# Side-chain variation in an antibody Fv directed at serine acetyltransferase

A lone tyrosine stands among the loops that form the site considered here, in the company of arginines, aspartates, asparagines and several nonpolar residues. The target is serine acetyltransferase from Vibrionaceae, and the binder is an antibody Fv. All structures and outcomes below are computed predictions, and none comes from an experiment.

Target sequence: MLLLIRLVTYCIRRILGINSQISYQCAIGRRVRLPHRGDGVIISKYASIGNGVTIFQQVTIGINESKDEKNKKIIIGDGCYISSGAKIISCRLGDNVKVAPNRVVYKDANDNETLL

Starting Fv: VH: QVQLVESGGGVVRPGRSLRLSCAASGFLLGFYSMNWVRQAPGKGLEWVAYIDDFEGEKYYRDSVKGRFTISRDDSKNTLYLQMNSLRTEDTAVYYCARTETKFDKSLGPYGYMDVWGLGTTVTVSS VL: DIVMTQSPLSLSVTPGEPASISCRSSQSLVDDYGNSMLDWYLQKPGHSPQLLIYLASKRFSGVPDRFSGSGSGTEYTLKISRVEAEDVGVYYCMQDYEMPYTFGQGTKLEIK

In silico complex, binder last:
């Protein structure tokens, strides 16, 4: 039963051109925007995504596999703006943080920071 | 320093075209929605056009629709306004302005025009 | 289009005295979240406009606390508790509730 549901969901996503992998186990806030239908977006089950966050295409919100279970978490504050191709790896971003395109972020950032 | 500098203004006859540029420095233009606002001599401020930071949606005041085109080139950190079929009533100082957008738990999304350029003068006369 | 009406259009104030500028909109500027989508700008002589107040009542960074905004719905007020010489210029309210964004006519503030 579960395998059939997954197969049907996969086929529907391919027909609609949906190419993202967002874990149902991650916490996602209200009014999260995914421009370009979230194409290529990958979000780990360890992620907590705040309200009003914008996540452009080809963004990965993932883990550093070498860290302890408690240190694998990714926390993205409210209003963050994550530009295309950025990688957010096992860290905490405060509120309203802006991340430049293709930036790899693995350290915490304070509220209102711009990561170039 | 965060700055916007317009250029491309001048004196032209009605029916001609001008292209205005707005160069951003000290910040990445791609993070922001952008506006053009104008001010006729001795008159108040008038919003002209807007381009969003999301999918590049464009909005215009009715009096310039079909004649003006706002655009952006984020790789050059520059905003543009293409002005065709210019009229004498288009005579003004033209400002570009940056819209900052924030999110708050209780207020939701909000924005404001926090950085304004120096202005460039367009004069349309016969 | 939303019409923004300012009063007075001109104001002459003795230094150190208060000033008050009204702005009325042709329709409510309150959004679905309860925000009043009304901003105030100052244009000093020979300069570009600068933001003073956003969301009707919130002071922008670096704006002195003698400036305050209030109001909701269709009626808004900018107050200056003690006018200083540097406050001279033209004050504009603007709605960003819906496009096209529209400004009031401006209020010219002068020192007596």
């Amino acid at each position: 039963m579960l395998l059939l549901i997954r197969l049907v969901t996969y086929c529907i996503r391919r027909i609609l051109g949906i190419n993202s992998q967002i874990s149902y186990q991650c916490a996602i806030g209200r009014r999260v925007r995914l421009p370009h239908r979230g194409d290529g977006v990958i979000i780990s089950k360890y992620a907590s995504i705040g309200n009003g966050v914008t996540i452009f295409q080809q963004v990965t919100i993932g883990i550093n596999e070498s860290k302890d279970e408690k240190n694998k978490k990714i926390i993205i504050g409210d209003g963050c703006y994550i530009s295309s191709g950025a990688k957010i790896i096992s860290c905490r971003l405060g509120d309203n943080v802006k991340v430049a395109p293709n930036r790899v972020v693995y350290k915490d950032a304070n509220d209102n920071e711009t990561l170039l | 320093q965060v700055q916007l500098v317009e250029s491309g203004g001048g004196v032209v006859r009605p029916g001609r075209s001008l292209r205005l540029s707005c160069a951003a420095s000290g910040f990445l233009l791609g993070f922001y929605s952008m506006n053009w606002v104008r001010q006729a001599p001795g008159k108040g401020l008038e919003w002209v056009a807007y381009i969003d930071d999301f999918e590049g949606e464009k909005y215009y005041r009715d009096s310039v629709k079909g004649r003006f085109t706002i655009s952006r080139d984020d790789s050059k950190n520059t905003l543009y306004l293409q002005m065709n079929s210019l009229r004498t009533e288009d005579t003004a100082v033209y400002y570009c302005a940056r819209t900052e957008t924030k999110f708050d738990k209780s207020l939701g999304p909000y924005g404001y025009m926090d950085v304004w350029g120096l202005g460039t003068t367009v004069t349309v006369s016969s | 289009d939303i019409v923004m009406t300012q009063s007075p259009l001109s104001l002459s104030v003795t230094p150190g005295e208060p000033a008050s500028i009204s702005c009325r909109s042709s329709q409510s500027l309150v959004d679905d979240y309860g925000n009043s989508m009304l901003d105030w700008y100052l244009q000093k002589p020979g300069h570009s406009p600068q933001l003073l107040i956003y969301l009707a009542s919130k002071r922008f960074s670096g704006v002195p606390d003698r400036f305050s905004g209030s109001g909701s719905g269709t009626e808004y007020t900018l107050k200056i508790s003690r006018v200083e010489a540097e406050d001279v210029g033209v004050y504009y309210c603007m709605q960003d509730y819906e496009m096209p964004y529209t400004f009031g006519q401006g209020t010219k503030l002068e020192i007596k």

Binder residues are marked HC for the heavy chain or LC for the light chain, and numbering runs sequentially along each chain. Each trial makes one mutation in the incumbent, the best design so far. The starting design has no reliably predicted binding mode, so its contacts cannot be assigned.

## Trial 1: HC F31Q

HC F31Q, in CDR-H1, is inferior to the starting design by the score. A flexible polar amide replaces an aromatic ring, which may remove useful nonpolar surface, but neither design is placed firmly enough to show this.

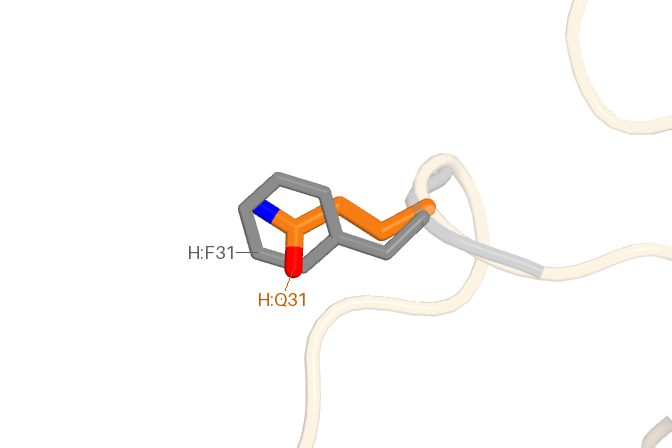
HC F31Q, with the old side chain gray and the new one orange; target residues, blue in the close-ups, are too distant to appear here. Throughout, dashed lines are the polar contacts of just the one model drawn; only those that persist from model to model count as bonds in the text.

## Trial 2: HC F31Y

The more conservative HC F31Y is also inferior. Tyrosine keeps the ring and adds only a hydroxyl, hinting that polarity is unwelcome here, although the binding mode remains uncertain.

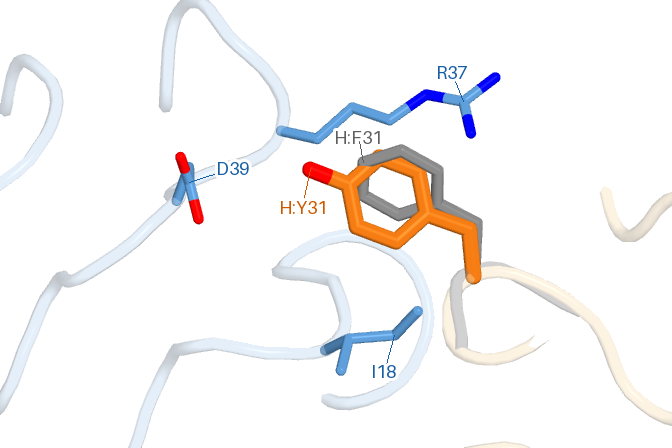
HC F31Y with target I18, R37 and D39, the old binder laid onto the new pose.

## Trial 3: HC Y32W

At the next CDR-H1 position, HC Y32W scores as inferior to the start. The ring system grows and the hydroxyl is lost, but there are no dependable contacts to explain the result.

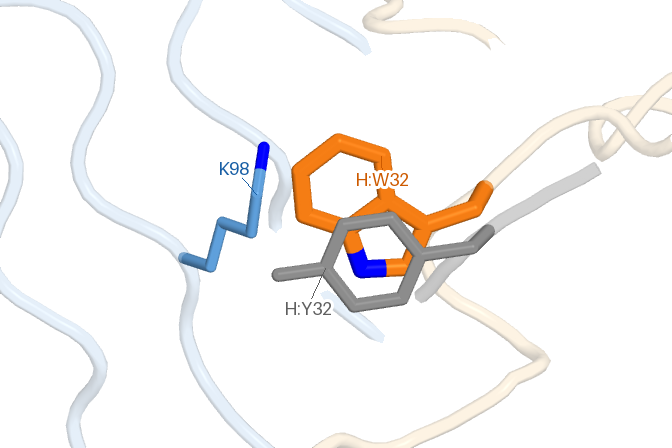
HC Y32W beside target K98.

## Trial 4: LC Y33E

LC Y33E, in CDR-L1, yields an inferior variant. With its placement unresolved, the loss of the ring cannot be separated from the arrival of a negative charge.

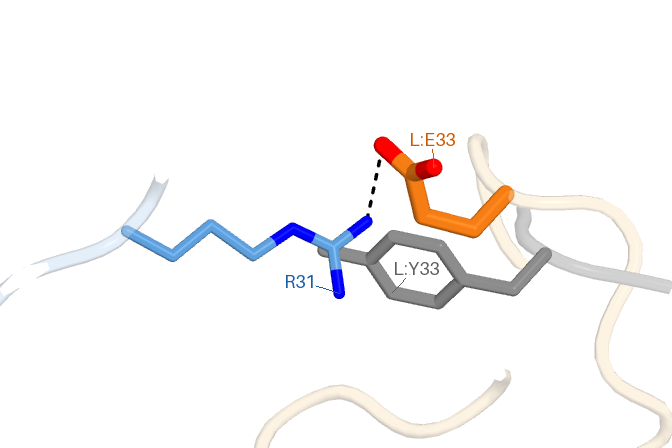
LC Y33E beside target R31.

## Trial 5: HC L28F

By the score, HC L28F in CDR-H1 is inferior, and the starting design remains the incumbent. The side chain stays hydrophobic but becomes larger and flatter. No clear binding mode emerges, leaving the cause open.

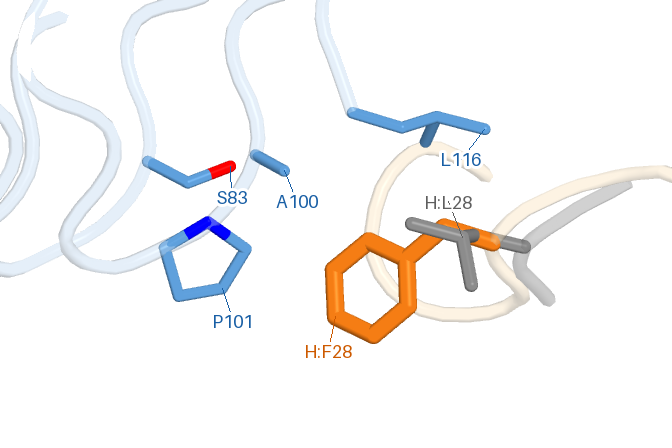
HC L28F with target S83, A100, P101 and L116.

## Trial 6: HC F54V

HC F54V, in CDR-H2, is superior by the score and becomes the incumbent. Where the starting Fv has no settled position, this variant adopts a well-defined one, with HC V54 resting against target P35 and F56. These two residues offer a nonpolar surface suited to the methyl groups of valine. Phenylalanine is hydrophobic too, so the likely difference is size, with the compact side chain letting the loop approach more closely.

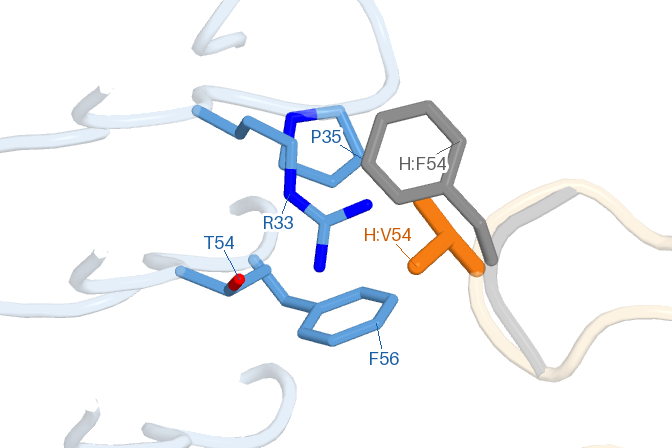
HC F54V with target R33, P35, T54 and F56.

## Trial 7: HC Y32V

Against the new incumbent, HC Y32V is far inferior. HC Y32 lies against target K98, and with valine the complex is no longer reliably predicted. An aromatic ring can cover the long hydrocarbon stem of a lysine, whereas valine probably falls short of it.

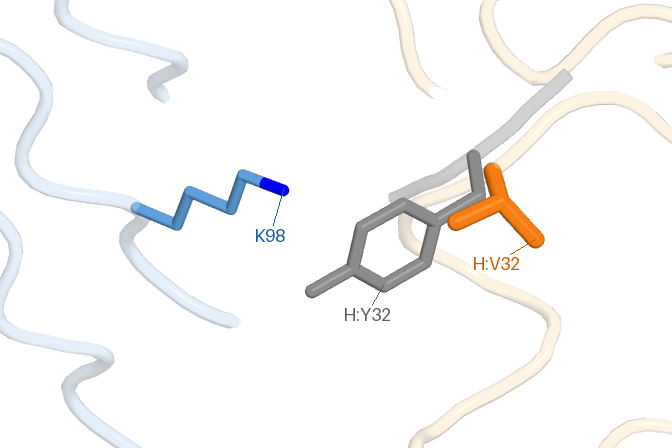
HC Y32V beside target K98.

## Trial 8: HC Y32L

HC Y32L is likewise inferior by a wide margin. Leucine reaches farther than valine, yet the binding mode again becomes uncertain. Hydrophobic character alone seems a poor substitute for the tyrosine next to target K98.

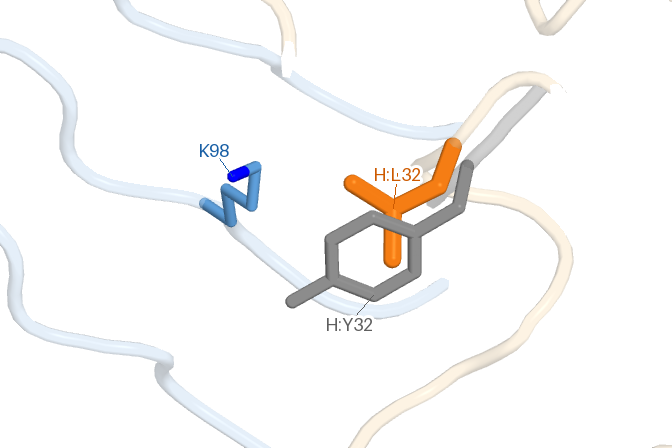
HC Y32L beside target K98.

## Trial 9: HC P109Q

HC P109Q, in CDR-H3, scores about level with the incumbent and is not retained. The proline sits against target R31, while the glutamine only grazes R31 and R33. Since the looser contact makes little difference, neither this packing nor the rigidity of proline appears decisive.

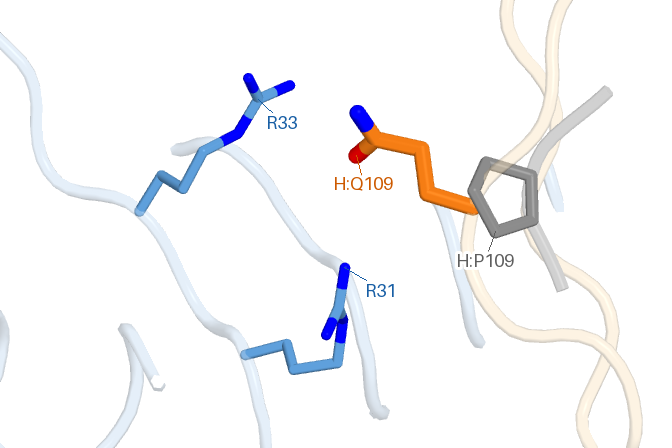
HC P109Q with target R31 and R33.

## Trial 10: HC D53N

The CDR-H2 mutation HC D53N is far superior by the score and is carried forward with HC F54V. The aspartate already touches target Y81 and forms a hydrogen bond to it. Asparagine keeps the packing, but its hydrogen bond to Y81 involves the backbone, and nearby HC E55 comes to rest on target P35.

The two side chains are almost the same size, which points to chemistry as the cause. A carboxylate only accepts hydrogen bonds and is costly to withdraw from water, while a neutral amide can also donate and is more easily buried beside an aromatic ring.

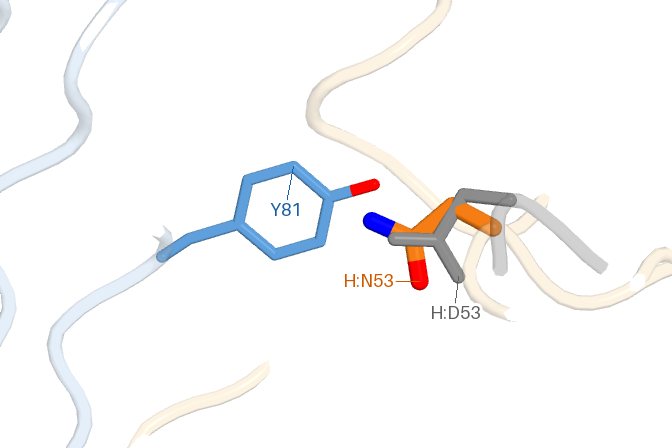
HC D53N beside target Y81.

## Trial 11: HC G30M

HC G30M, in CDR-H1, leaves the score essentially unchanged, so glycine stays. Both residues make a backbone hydrogen bond to target Y81. Methionine also reaches target P101, and HC V54 gains contact with target T54. There appears to be room for a side chain, but the extra packing brings no net predicted benefit.

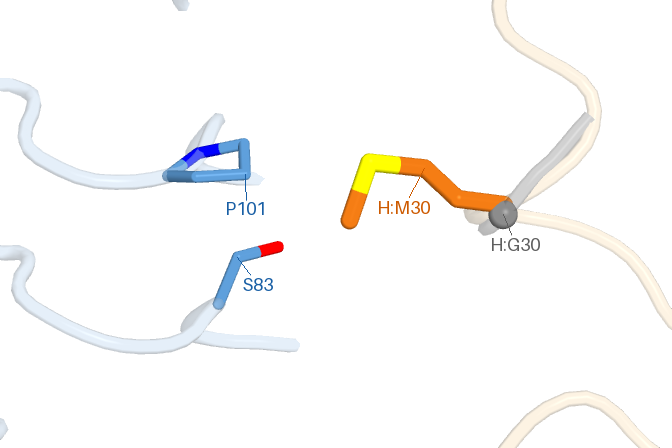
HC G30M with target S83 and P101.

## Trial 12: HC F31E

With HC F31E, the design is far inferior. In the incumbent, HC F31 nestles among target Y81, K98, V99, A100 and T114, whereas the glutamate variant cannot be placed with confidence. Although K98 might seem to invite an acid, this patch probably favors a nonpolar ring. That reading also fits the earlier results for glutamine and tyrosine, both more polar than phenylalanine.

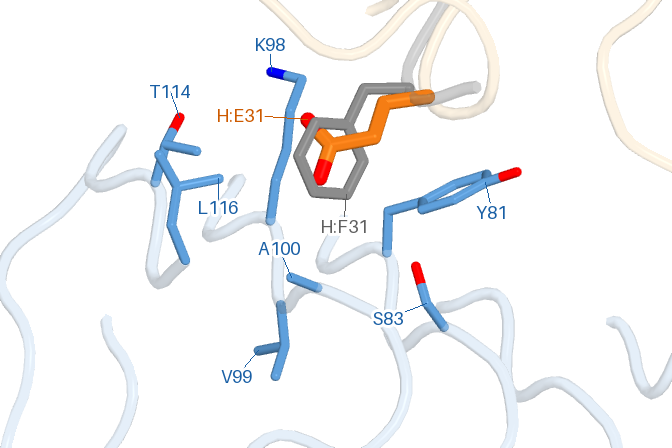
HC F31E with target residues including Y81, K98, V99, A100 and T114.

## Trial 13: HC F103E

HC F103E, in CDR-H3, proves superior by the score and joins the incumbent. The phenylalanine lies against target N51, G52 and D78 and makes a backbone hydrogen bond to N96. Glutamate preserves that bond, contacts target N51, D78 and G79, and adds a salt bridge to R31. Elsewhere, HC K105 gains salt bridges to target D78 and D95, while LC Y33 loses its packing against R31.

The substitution is the same as in the preceding trial, but these surroundings are largely polar and charged. The gain plausibly comes from the new ion pairs, though their separate contributions are unknown.

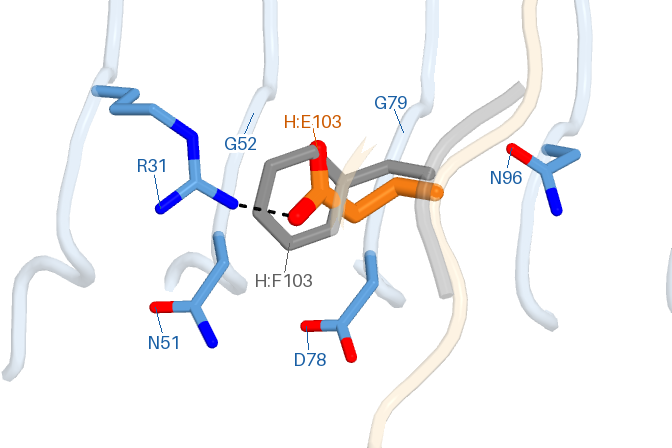
HC F103E with target R31, N51, G52, D78, G79 and N96.

## Trial 14: HC N53W

HC N53W is markedly inferior to the updated incumbent. Asparagine provides both packing and a backbone hydrogen bond at target Y81, and with tryptophan no dependable arrangement remains. The indole is probably too large for this close approach.

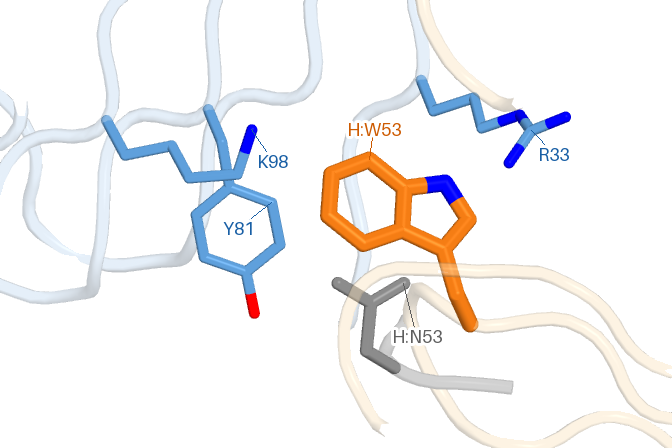
HC N53W with target R33, Y81 and K98.

## Trial 15: HC Y32W

Repeated in the present background, HC Y32W is far inferior by the score. Tryptophan lies against target K98 as tyrosine does, and LC Y33 regains its packing with target R31. However, HC K105 loses its salt bridges to target D78 and D95. The larger ring may shift CDR-H3, so that a contact preserved locally conceals a cost elsewhere.

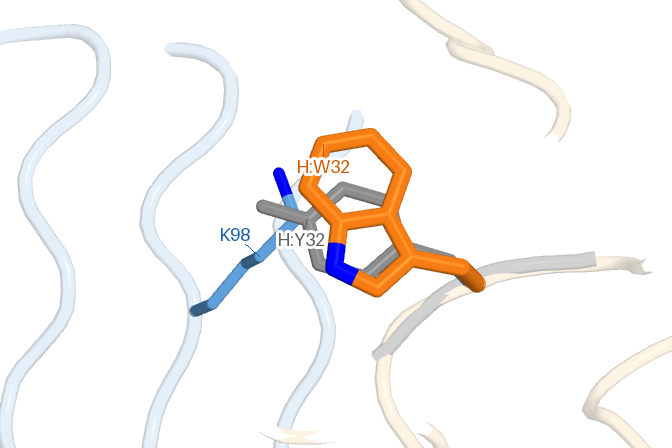
HC Y32W shown with target K98.

## Trial 16: HC N53I

HC N53I gives a greatly inferior design. The packing and hydrogen bond at target Y81 give way to an uncertain binding mode. Isoleucine is near asparagine in size but is branched close to the backbone and has no polar group. Together with aspartate and tryptophan, it suggests that the position needs a side chain that is at once small, neutral and polar.

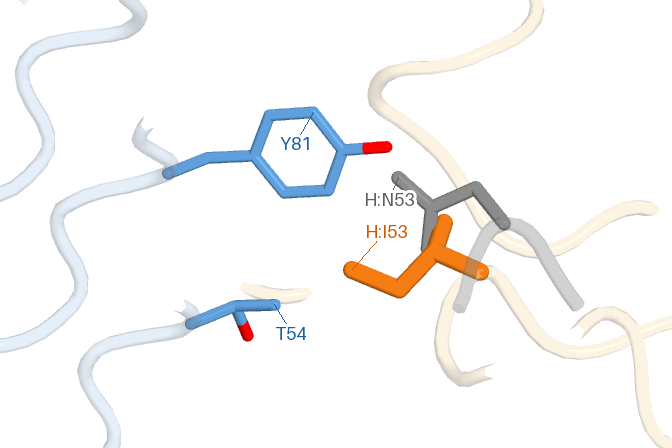
HC N53I with target T54 and Y81.

## Trial 17: HC Y32Q

The score places HC Y32Q far below the incumbent. Glutamine only brushes target K98, and although HC E103 gains contact with target G52, the salt bridges from HC K105 to target D78 and D95 disappear. Aliphatic, polar and larger aromatic replacements are thus all inferior. The particular shape of tyrosine, perhaps with its hydroxyl, may help to seat the wider interface.

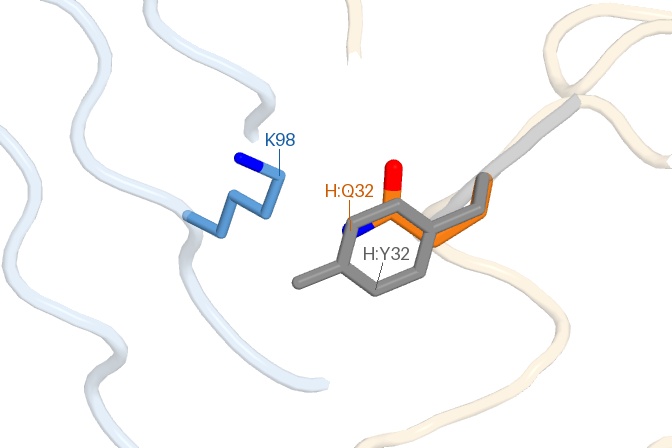
HC Y32Q beside target K98.

## HC D53N, F54V and F103E together

The best design overall carries HC D53N, F54V and F103E. It is far superior to the start by the score, and its interface is predicted with confidence.

Final Fv: VH: QVQLVESGGGVVRPGRSLRLSCAASGFLLGFYSMNWVRQAPGKGLEWVAYIDNVEGEKYYRDSVKGRFTISRDDSKNTLYLQMNSLRTEDTAVYYCARTETKEDKSLGPYGYMDVWGLGTTVTVSS VL: DIVMTQSPLSLSVTPGEPASISCRSSQSLVDDYGNSMLDWYLQKPGHSPQLLIYLASKRFSGVPDRFSGSGSGTEYTLKISRVEAEDVGVYYCMQDYEMPYTFGQGTKLEIK

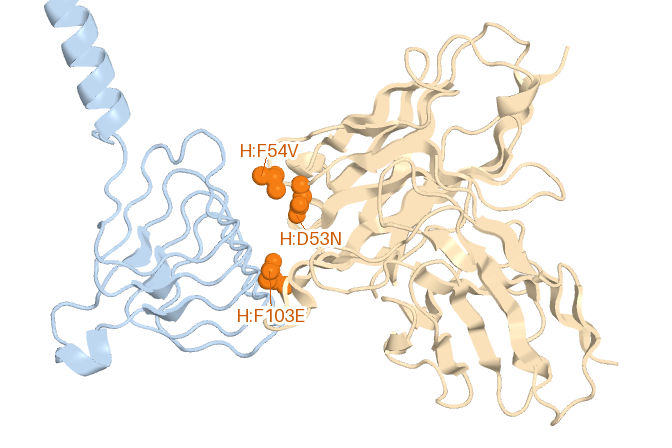
The final complex, with the target pale blue, the binder pale orange and the side chains changed by HC D53N, F54V and F103E as orange spheres.

## What the predictions favor

The modelled interface rests mainly on the heavy chain and centers on target Y81 and K98. The predictions favor phenylalanine at HC 31, touching both residues, tyrosine at HC 32 against K98, and asparagine at HC 53, hydrogen-bonded to Y81. A compact nonpolar residue suits HC 54, where valine meets target R33, P35 and T54 in the final complex. Leucine at HC 28, beside target L116, and tyrosine at LC 33, hydrogen-bonded to target R31, are each preferred to the one alternative tried in the starting design.

In CDR-H3, the predictions favor complementary charge, with glutamate at HC 103 facing target R31. HC K105 pairs with target D78 and D95, HC E100 pairs with target K98, and HC K102 forms a hydrogen bond to target N112, although these binder positions are not themselves varied. HC 30 tolerates methionine and HC 109 glutamine, without advantage.

The changes to avoid are added polarity at HC 31, replacement of the tyrosine at HC 32, an acidic or hydrophobic residue at HC 53, and aromatic bulk at HC 54.